# Fitting an antibody to the acidic face of a cupin domain

How does an antibody hold on to a surface where carboxylates sit beside aromatic and aliphatic side chains? Covering the greasy parts also displaces water from nearby charges, which then need other partners. That is the problem posed by this cupin type-2 domain-containing protein from the Bacteroidota/Chlorobiota group.

Target sequence: MIVNNIFENLSDLDLSDEYIEKIFEGENVYVERIVSKAHCTKPGEWLKQELNEWVIVLSGRAVLSFEGEPDVKLKSGDYIFIPAHKLHRVKETSSEPNCVWLTFFFK

Starting antibody Fv: VH: QVQLVQSGGEVKKPGASVKVSCKASGYTFTDFSISWVRQAPGQGLEWMGWINPNNGYTNYEQKFQGRVTMTTDTSTGTAYMELRSLTSDDTAVYYCARDLYDEKNKAYSYFLAVWGQGTTVTVSS VL: DIQLTQSPDSLAVSLGERATINCKSSQSLQRMSAGKAYLAWYQQKPGQPPKLLIYWASSRESGVPDRFSGSGSGTDFTLTISSLQAEDVAVYYCQQGLDLYYTFGGGTKVDIK

Folding the sequences together gives this model.
Amino acid sequence: MIVNNIFENLSDLDLSDEYIEKIFEGENVYVERIVSKAHCTKPGEWLKQELNEWVIVLSGRAVLSFEGEPDVKLKSGDYIFIPAHKLHRVKETSSEPNCVWLTFFFK
Amino acid sequence: QVQLVQSGGEVKKPGASVKVSCKASGYTFTDFSISWVRQAPGQGLEWMGWINPNNGYTNYEQKFQGRVTMTTDTSTGTAYMELRSLTSDDTAVYYCARDLYDEKNKAYSYFLAVWGQGTTVTVSS
Amino acid sequence: DIQLTQSPDSLAVSLGERATINCKSSQSLQRMSAGKAYLAWYQQKPGQPPKLLIYWASSRESGVPDRFSGSGSGTDFTLTISSLQAEDVAVYYCQQGLDLYYTFGGGTKVDIK
């Protein structure tokens, strides 16, 4: 059995763009480690995806926006379910510390 | 040198099955998923599915569910794709492909960087 | 499934001129934040397997000439060949890796005018 740690080598990452790593491929699911350093969705752009998303902030902070709803602030340990096809955007991510996400994308 | 070497071409009758092999070398076989992609004569690329050799999980495109089986033999570093109940519509070149390792980010990704040479399967009566 | 529509189906471009190929997705190819899209471009010459050119919409694979560049975000993506060379005659495909099922665009054939 091989043990991995989601916080390993964070200081070695090239964060000029958001870091996205596929850490597991299962039947009908992807699991990703994502590291953001103040990265956010461009103003006026919205994300919409075919897969359901369950996401937790493991370190740092983030703010998510949903069309026609109040913003949602997430701190370390907070998680949220984003249904397939729901318009959302990442309004803000922290940089000190960087925002570390663990995400599950599934049907 | 990372390589994927596929088995030779095959001619099959309708209703038969075909099993194509893809021998990997030059990397740790269990570290990367293998996709299978086919291309009918004069047509575009069609992704069929992938297999993760580390855990044996597969993900098959809906069109092929129930007709395709992807397997691996980790002792030889070989991936296999079996397609059953063949019709003339299955005449195509079948490729195996390995995921990209993004060297800049030290991360595995969703893109197909290493391709086998292709295996032509012809289905005719 | 995420549909990818490429345009044009074919184009002819004079040597040294710019070639532009478009790929449109039925839905955004981005997840958590802006800036990275799950889109790749491949080149395929007759009798050969596809060759990865561009990944993450704009990152050039090792060994790919600087004349190849990718751009775009959300649902609209472009592959540009800034100065077409004879060896660039091929069919080009976009591919999305966002969904559980990967899909390819229908291809764009590039010829010399």
């Amino acid at each position: 059995m091989i043990v991995n740690n989601i916080f390993e080598n964070l200081s070695d990452l090239d964060l000029s763009d958001e870091y996205i790593e596929k850490i597991f491929e299962g039947e009908n699911v992807y699991v990703e480690r994502i590291v953001s350093k103040a990265h956010c969705t461009k103003p006026g752009e919205w994300l919409k995806q075919e897969l359901n998303e369950w996401v937790i902030v493991l370190s740092g902070r983030a703010v998510l926006s949903f069309e026609g709803e109040p913003d949602v602030k997430l701190k370390s340990g907070d998680y949220i379910f984003i249904p397939a096809h729901k318009l959302h955007r990442v309004k803000e991510t922290s940089s000190e510390p960087n925002c570390v996400w663990l995400t599950f994308f599934f049907k | 040198q990372v390589q994927l070497v596929q088995s030779g071409g095959e001619v099959k009758k309708p209703g038969a099955s075909v099993k194509v092999s893809c021998k990997a070398s030059g990397y740790t076989f269990t570290d990367f998923s293998i996709s299978w992609v086919r291309q009918a004569p004069g047509q575009g690329l069609e992704w069929m599915g992938w297999i993760n050799p580390n855990n044996g999980y597969t993900n098959y495109e809906q069109k092929f569910q129930g007709r395709v089986t992807m397997t691996t033999d980790t002792s030889t570093g070989t991936a296999y794709m079996e397609l059953r109940s063949l019709t003339s519509d299955d005449t195509a070149v079948y490729y195996c492909a390995r995921d990209l390792y993004d060297e800049k980010n030290k991360a595995y990704s969703y893109f197909l960087a290493v391709w086998g040479q292709g295996t032509t399967v012809t289905v005719s009566s | 499934d995420i549909q990818l529509t490429q345009s044009p189906d074919s184009l002819a471009v004079s040597l040294g001129e710019r070639a532009t190929i478009n790929c449109k997705s039925s839905q955004s190819l981005q997840r958590m934040s802006a800036g990275k899209a799950y889109l790749a471009w491949y080149q395929q010459k007759p009798g050969q397997p596809p060759k990865l050119l561009i990944y993450w919409a704009s990152s050039r694979e090792s060994g790919v000439p600087d004349r190849f560049s990718g751009s775009g975000s959300g649902t609209d993506f472009t592959l540009t060949i800034s100065s077409l060379q004879a060896e660039d005659v091929a069919v080009y495909y976009c591919q999305q890796g966002l969904d559980l099922y990967y899909t390819f665009g229908g291809g764009t054939k590039v010829d010399i005018k």

Numbering is sequential along each chain. Antibody residues are marked VH or VL, and the rest belong to the target. Every structure and outcome here comes from computation, without experimental testing. Each variant is built on and compared with the current lead, initially the starting Fv.

## VL R31D

VL Arg31, in CDR-L1, forms a salt bridge with Glu32 and rests against Phe105. What happens when its charge is reversed?

The predicted loss is large, and no reliable binding pose emerges. Aspartate would probably repel Glu32 while being too short to cover Phe105.

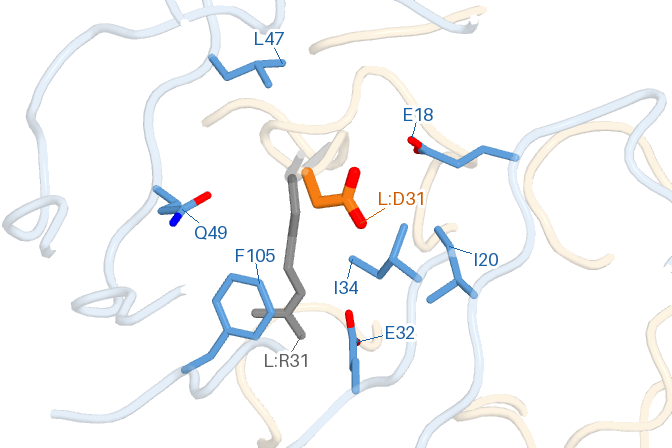
VL R31D laid onto the earlier design's pose near Glu32 and Phe105, with the old side chain gray, the new one orange and target residues blue. Here and below, any dashes link polar atoms that lie close in one sampled model; only those that persist from model to model count as bonds in the text.

## VL R31W

Can tryptophan take over the same arginine's contacts with Glu32 and Phe105?

Predicted binding is far weaker, again with an uncertain pose. An indole might suit Phe105, but like aspartate it offers Glu32 no positive charge, a plausible cause of both results.

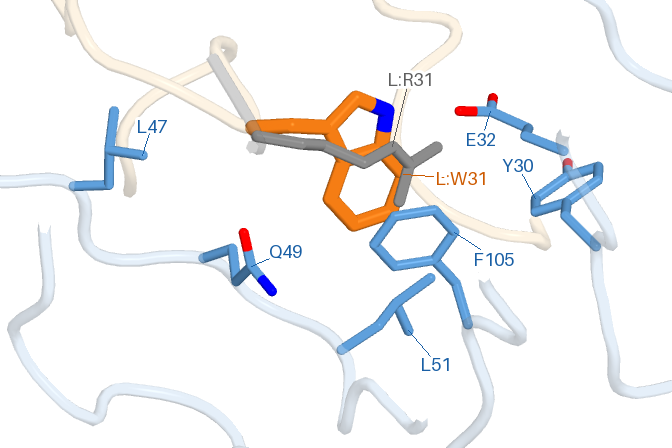
VL R31W with Tyr30, Glu32 and Phe105.

## VH Y57L

In CDR-H2, VH Tyr57 lies against Phe24 and Gly26. Does this position need a ring?

Predicted affinity is essentially unchanged, and the lead keeps tyrosine. Leucine only grazes those residues, while VH Trp50 picks up contact with Gly26, perhaps compensating.

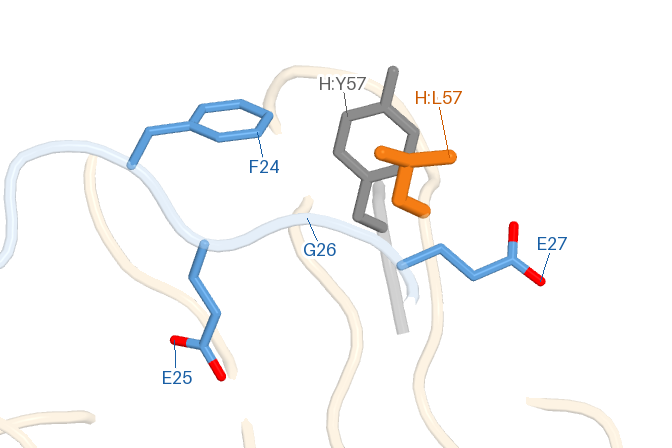
VH Y57L with Phe24, Glu25 and Gly26.

## VL S33A and VL G97H

VL Ser33 hydrogen-bonds to Glu18, while VL Gly97 in CDR-L3 has no lasting target contact. What comes of trading them for alanine and histidine?

The pair brings a predicted gain and becomes the current lead. VL Ala33 nestles against His39, Cys40 and Val90, and its backbone hydrogen-bonds to Glu18 and the Thr41 backbone. VL His97 merely brushes Tyr30, but VL Tyr102 gains a hydrogen bond to Glu25. A snugger CDR-L1 may be responsible, though neither substitution is tried alone.

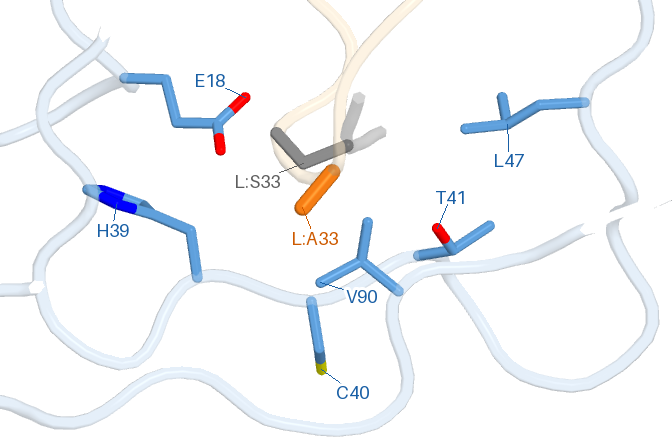
VL S33A with Glu18, His39, Cys40, Thr41 and Val90.

## VH D102S and VL A33F

VH Asp102 in CDR-H3 makes no steady target contact, and VL Ala33 sits against His39, Cys40 and Val90. How do serine and phenylalanine fare in their places?

This variant ranks lower. The serine also stays clear of the target. The phenylalanine reaches Glu18, Ile34, Val90 and Trp101 but gives up alanine's backbone hydrogen bonds, and CDR-H3 loses backbone bonds to Lys22. The ring may shift the antibody, although either substitution could be costly.

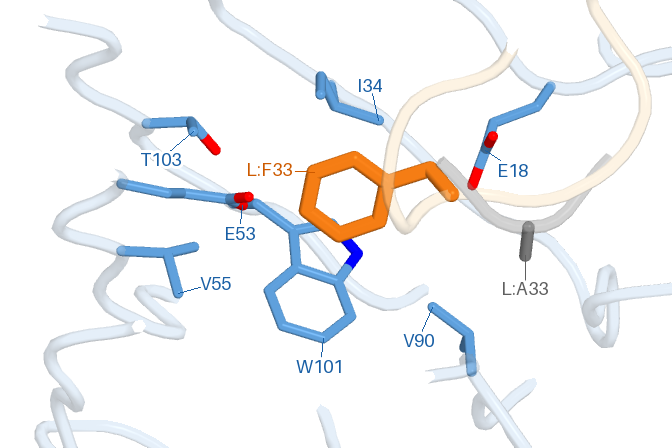
VL A33F with Glu18, Ile34, Val90 and Trp101.

## VL Y102F

VL Tyr102 in CDR-L3 hydrogen-bonds to Glu25 and Tyr30 and leans on the latter. What is its hydroxyl worth?

Predicted affinity rises without it, making this the current lead. Phenylalanine keeps the packing against Tyr30. Perhaps the hydroxyl's bonds do not repay the cost of stripping away its water.

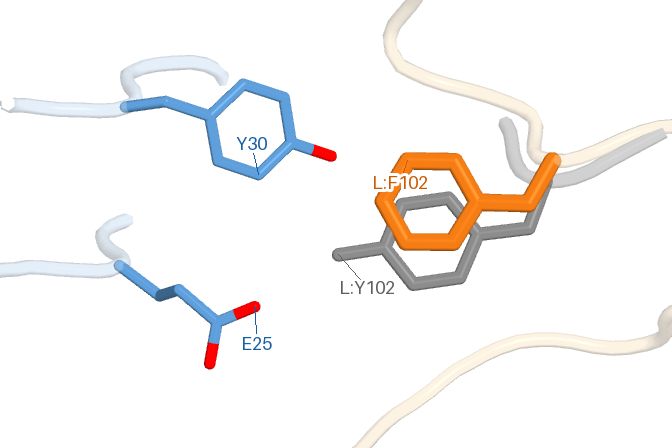
VL Y102F with Glu25 and Tyr30.

## VH Y108F and VL A33M

VH Tyr108 pairs backbone to backbone with Lys22, while VL Ala33 touches His39, Cys40 and Val90 and bonds to Glu18 and Thr41. What if they become phenylalanine and methionine?

The combination is predicted to destabilize the complex. VH Phe108 preserves the backbone pairing, but VL Met33 only packs against Glu18. As with phenylalanine at VL 33, extra bulk may unseat the loop, though this substitution is not isolated either.

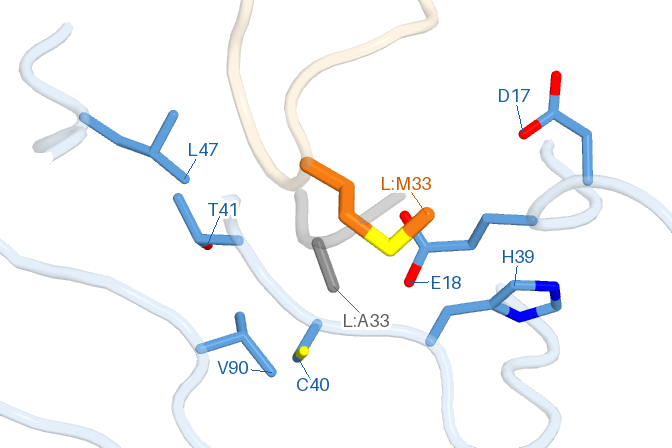
VL A33M with Glu18, His39, Cys40 and Val90.

## VH D99L and VH Y110L

Within CDR-H3, VH Asp99 forms a salt bridge with Lys22 but lies near the like-charged Glu25. VH Tyr110 covers Lys22, Tyr30 and Glu32, hydrogen-bonding to the last. Can leucines serve at both positions?

Predicted affinity falls sharply, and the pose cannot be trusted. Leaving Lys22 and Glu32 without these polar partners probably outweighs any relief near Glu25, but each substitution's share is unknown.

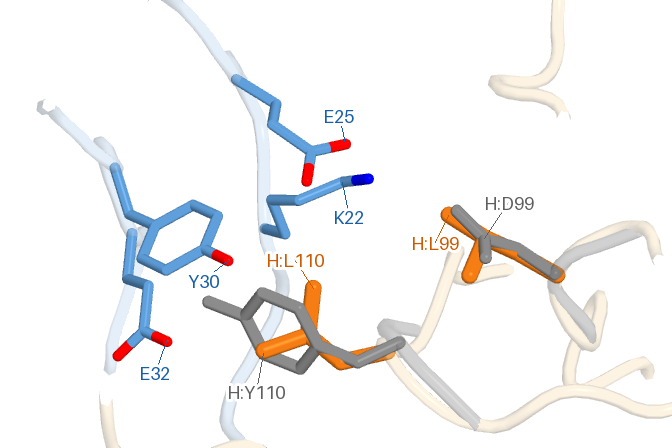
VH Y110L and VH D99L with Lys22, Glu25, Tyr30 and Glu32.

## VH Y110E

VH Tyr110 spans Lys22, Tyr30 and Glu32. What would a glutamate do there?

The variant ranks far lower. Glutamate forms a salt bridge with Lys22, but abandons Tyr30 and Glu32 and brings negative charge close to Glu25. One ion pair seems a poor exchange for a ring and hydroxyl that serve several neighbors.

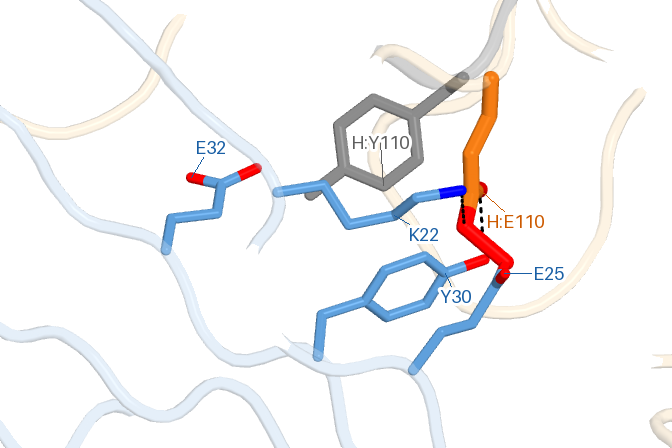
VH Y110E with Lys22, Glu25, Tyr30 and Glu32.

## VL G35R

VL Gly35, in CDR-L1, has no persistent contact with the target. How does an arginine change things?

It is predicted to stabilize the complex, and the variant becomes the current lead. VL Arg35 hydrogen-bonds to the Cys40 backbone, lies along Lys42 and bonds to Asp17 through its own backbone. The loop readjusts, with VL Met32 replacing VL Ala33 as Thr41's partner. No new salt bridge appears, so the benefit probably comes from reach and hydrogen bonding.

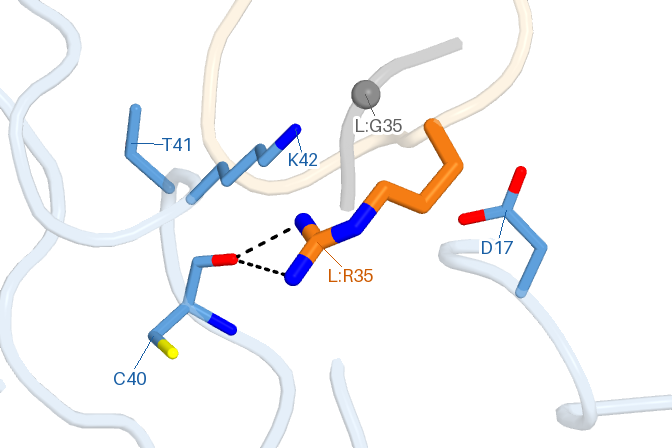
VL G35R with Asp17, Cys40, Thr41 and Lys42.

## VH D102S

VH Asp102 still has no regular partner on the target. Does serine matter when introduced alone?

Predicted binding is weaker. Serine makes no steady contact either, so the contacts leave this unexplained. The result also cautions against blaming VL A33F alone for the earlier pair's predicted loss.

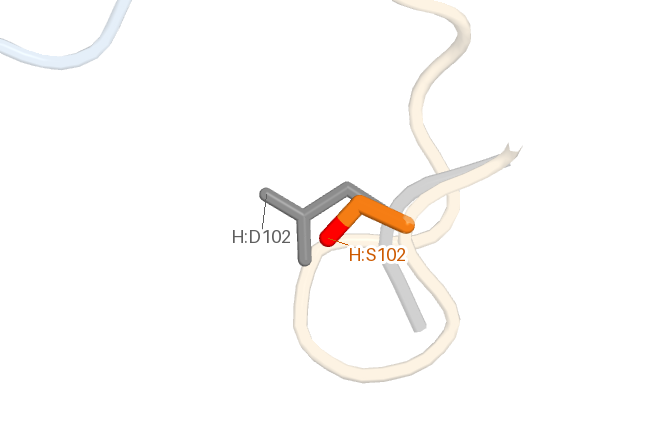
VH D102S, with no target residue close enough to be drawn.

## VL Q30A

VL Gln30 in CDR-L1 only skims Leu47. What follows from trimming it to alanine?

The result is a predicted loss. Alanine lightly touches Leu47 and Gln49, while VL Arg35 loses its hydrogen bonds to Asp17 and Cys40. Glutamine may therefore help hold the loop in shape.

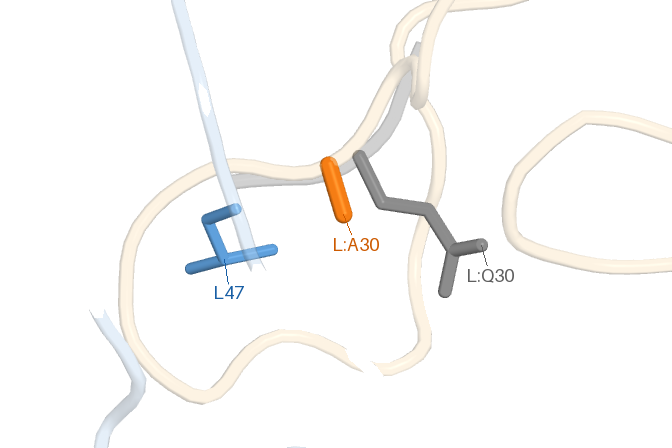
VL Q30A with Leu47.

## VH S33R

VH Ser33, in CDR-H1, hydrogen-bonds to Glu25. How does arginine compare as a partner for that carboxylate?

Predicted affinity falls. Arginine does form a salt bridge with Glu25, but it also approaches the positive Lys22. Meanwhile, VH Asn52, VH Lys106 and VH Tyr108 lose hydrogen bonds to Glu25, Tyr19 and Lys22, respectively. Repulsion and crowding probably cost more than the bridge returns.

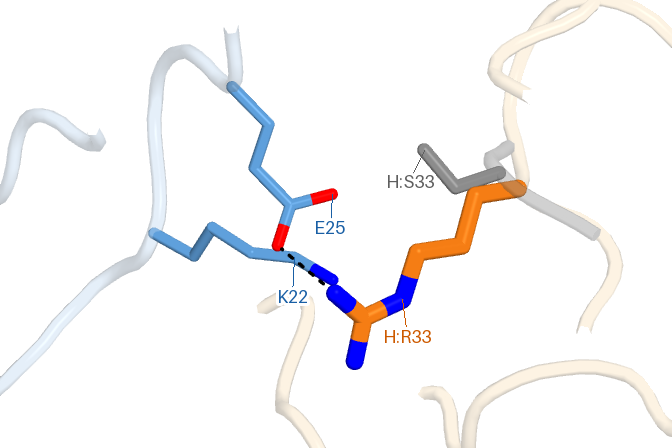
VH S33R with Lys22 and Glu25.

## VH Y57N and VL W56L

VH Tyr57 covers Phe24 and Gly26, and VL Trp56 in CDR-L2 rests on Ile20. What happens when both give way to smaller side chains?

Predicted binding is much weaker, with no dependable pose. Lost hydrophobic cover is a likely reason. Leucine is tolerated at VH 57, but polar asparagine may not be, so the loss cannot be assigned to VL W56L alone.

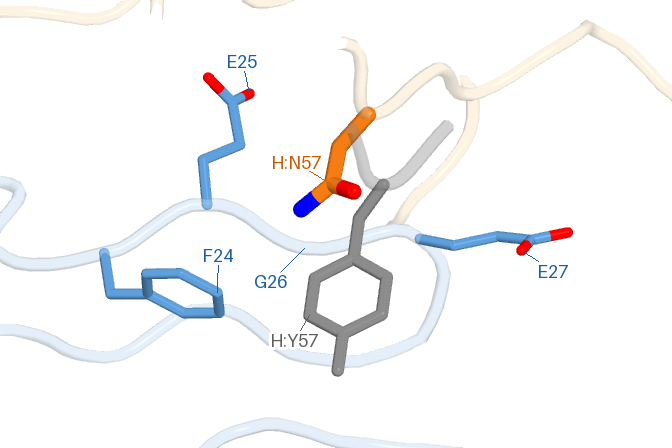
VH Y57N with Phe24, Glu25 and Gly26.

## The resulting antibody

The best design carries S33A, G35R, G97H and Y102F, all in VL. It shows a large predicted gain over the start, and its interface is modelled with confidence.

Final sequence: VH: QVQLVQSGGEVKKPGASVKVSCKASGYTFTDFSISWVRQAPGQGLEWMGWINPNNGYTNYEQKFQGRVTMTTDTSTGTAYMELRSLTSDDTAVYYCARDLYDEKNKAYSYFLAVWGQGTTVTVSS VL: DIQLTQSPDSLAVSLGERATINCKSSQSLQRMAARKAYLAWYQQKPGQPPKLLIYWASSRESGVPDRFSGSGSGTDFTLTISSLQAEDVAVYYCQQHLDLYFTFGGGTKVDIK

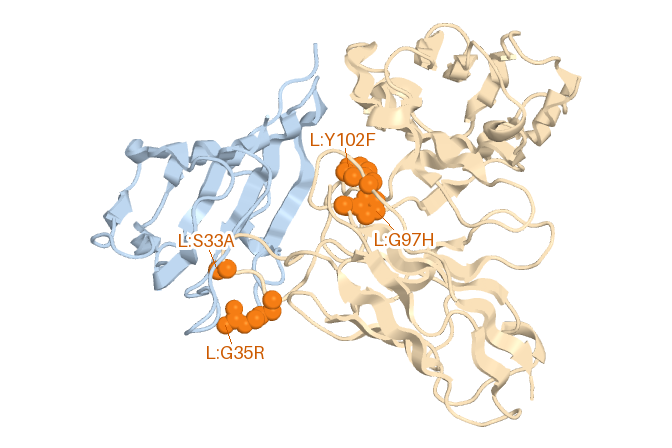
The final complex, with the target pale blue, the antibody pale orange and side chains that differ from the start as orange spheres.

## What this target wants from a binder

The predictions favor surrounding Glu32 with polar partners that also pack well: arginine at VL 31 and tyrosine at VH 110, joined in the model by VL Tyr38. Beside Lys22 and Glu25, they favor keeping VH Asp99, a small VH Ser33 and the CDR-H3 backbone bonds. Opposite charges lie so close here that a new salt bridge to one risks repelling the other.

In CDR-L1, the preferred arrangement appears to be a small residue at VL 33, with arginine at VL 35 reaching the Cys40 backbone. Hydrophobic groups suit the remaining patches: VL Met32 on Ile34 and Trp101, VL Trp56 on Ile20, VL Leu100 near Tyr30 and Leu51, and tyrosine or leucine at VH 57. At VL 102, phenylalanine ranks above tyrosine.

The models argue against removing Glu32's partners, adding charge beside Lys22 and Glu25 and, more tentatively, adding bulk at VL 33. They also favor retaining VH Asp102 and VL Gln30, although neither makes much contact with the target.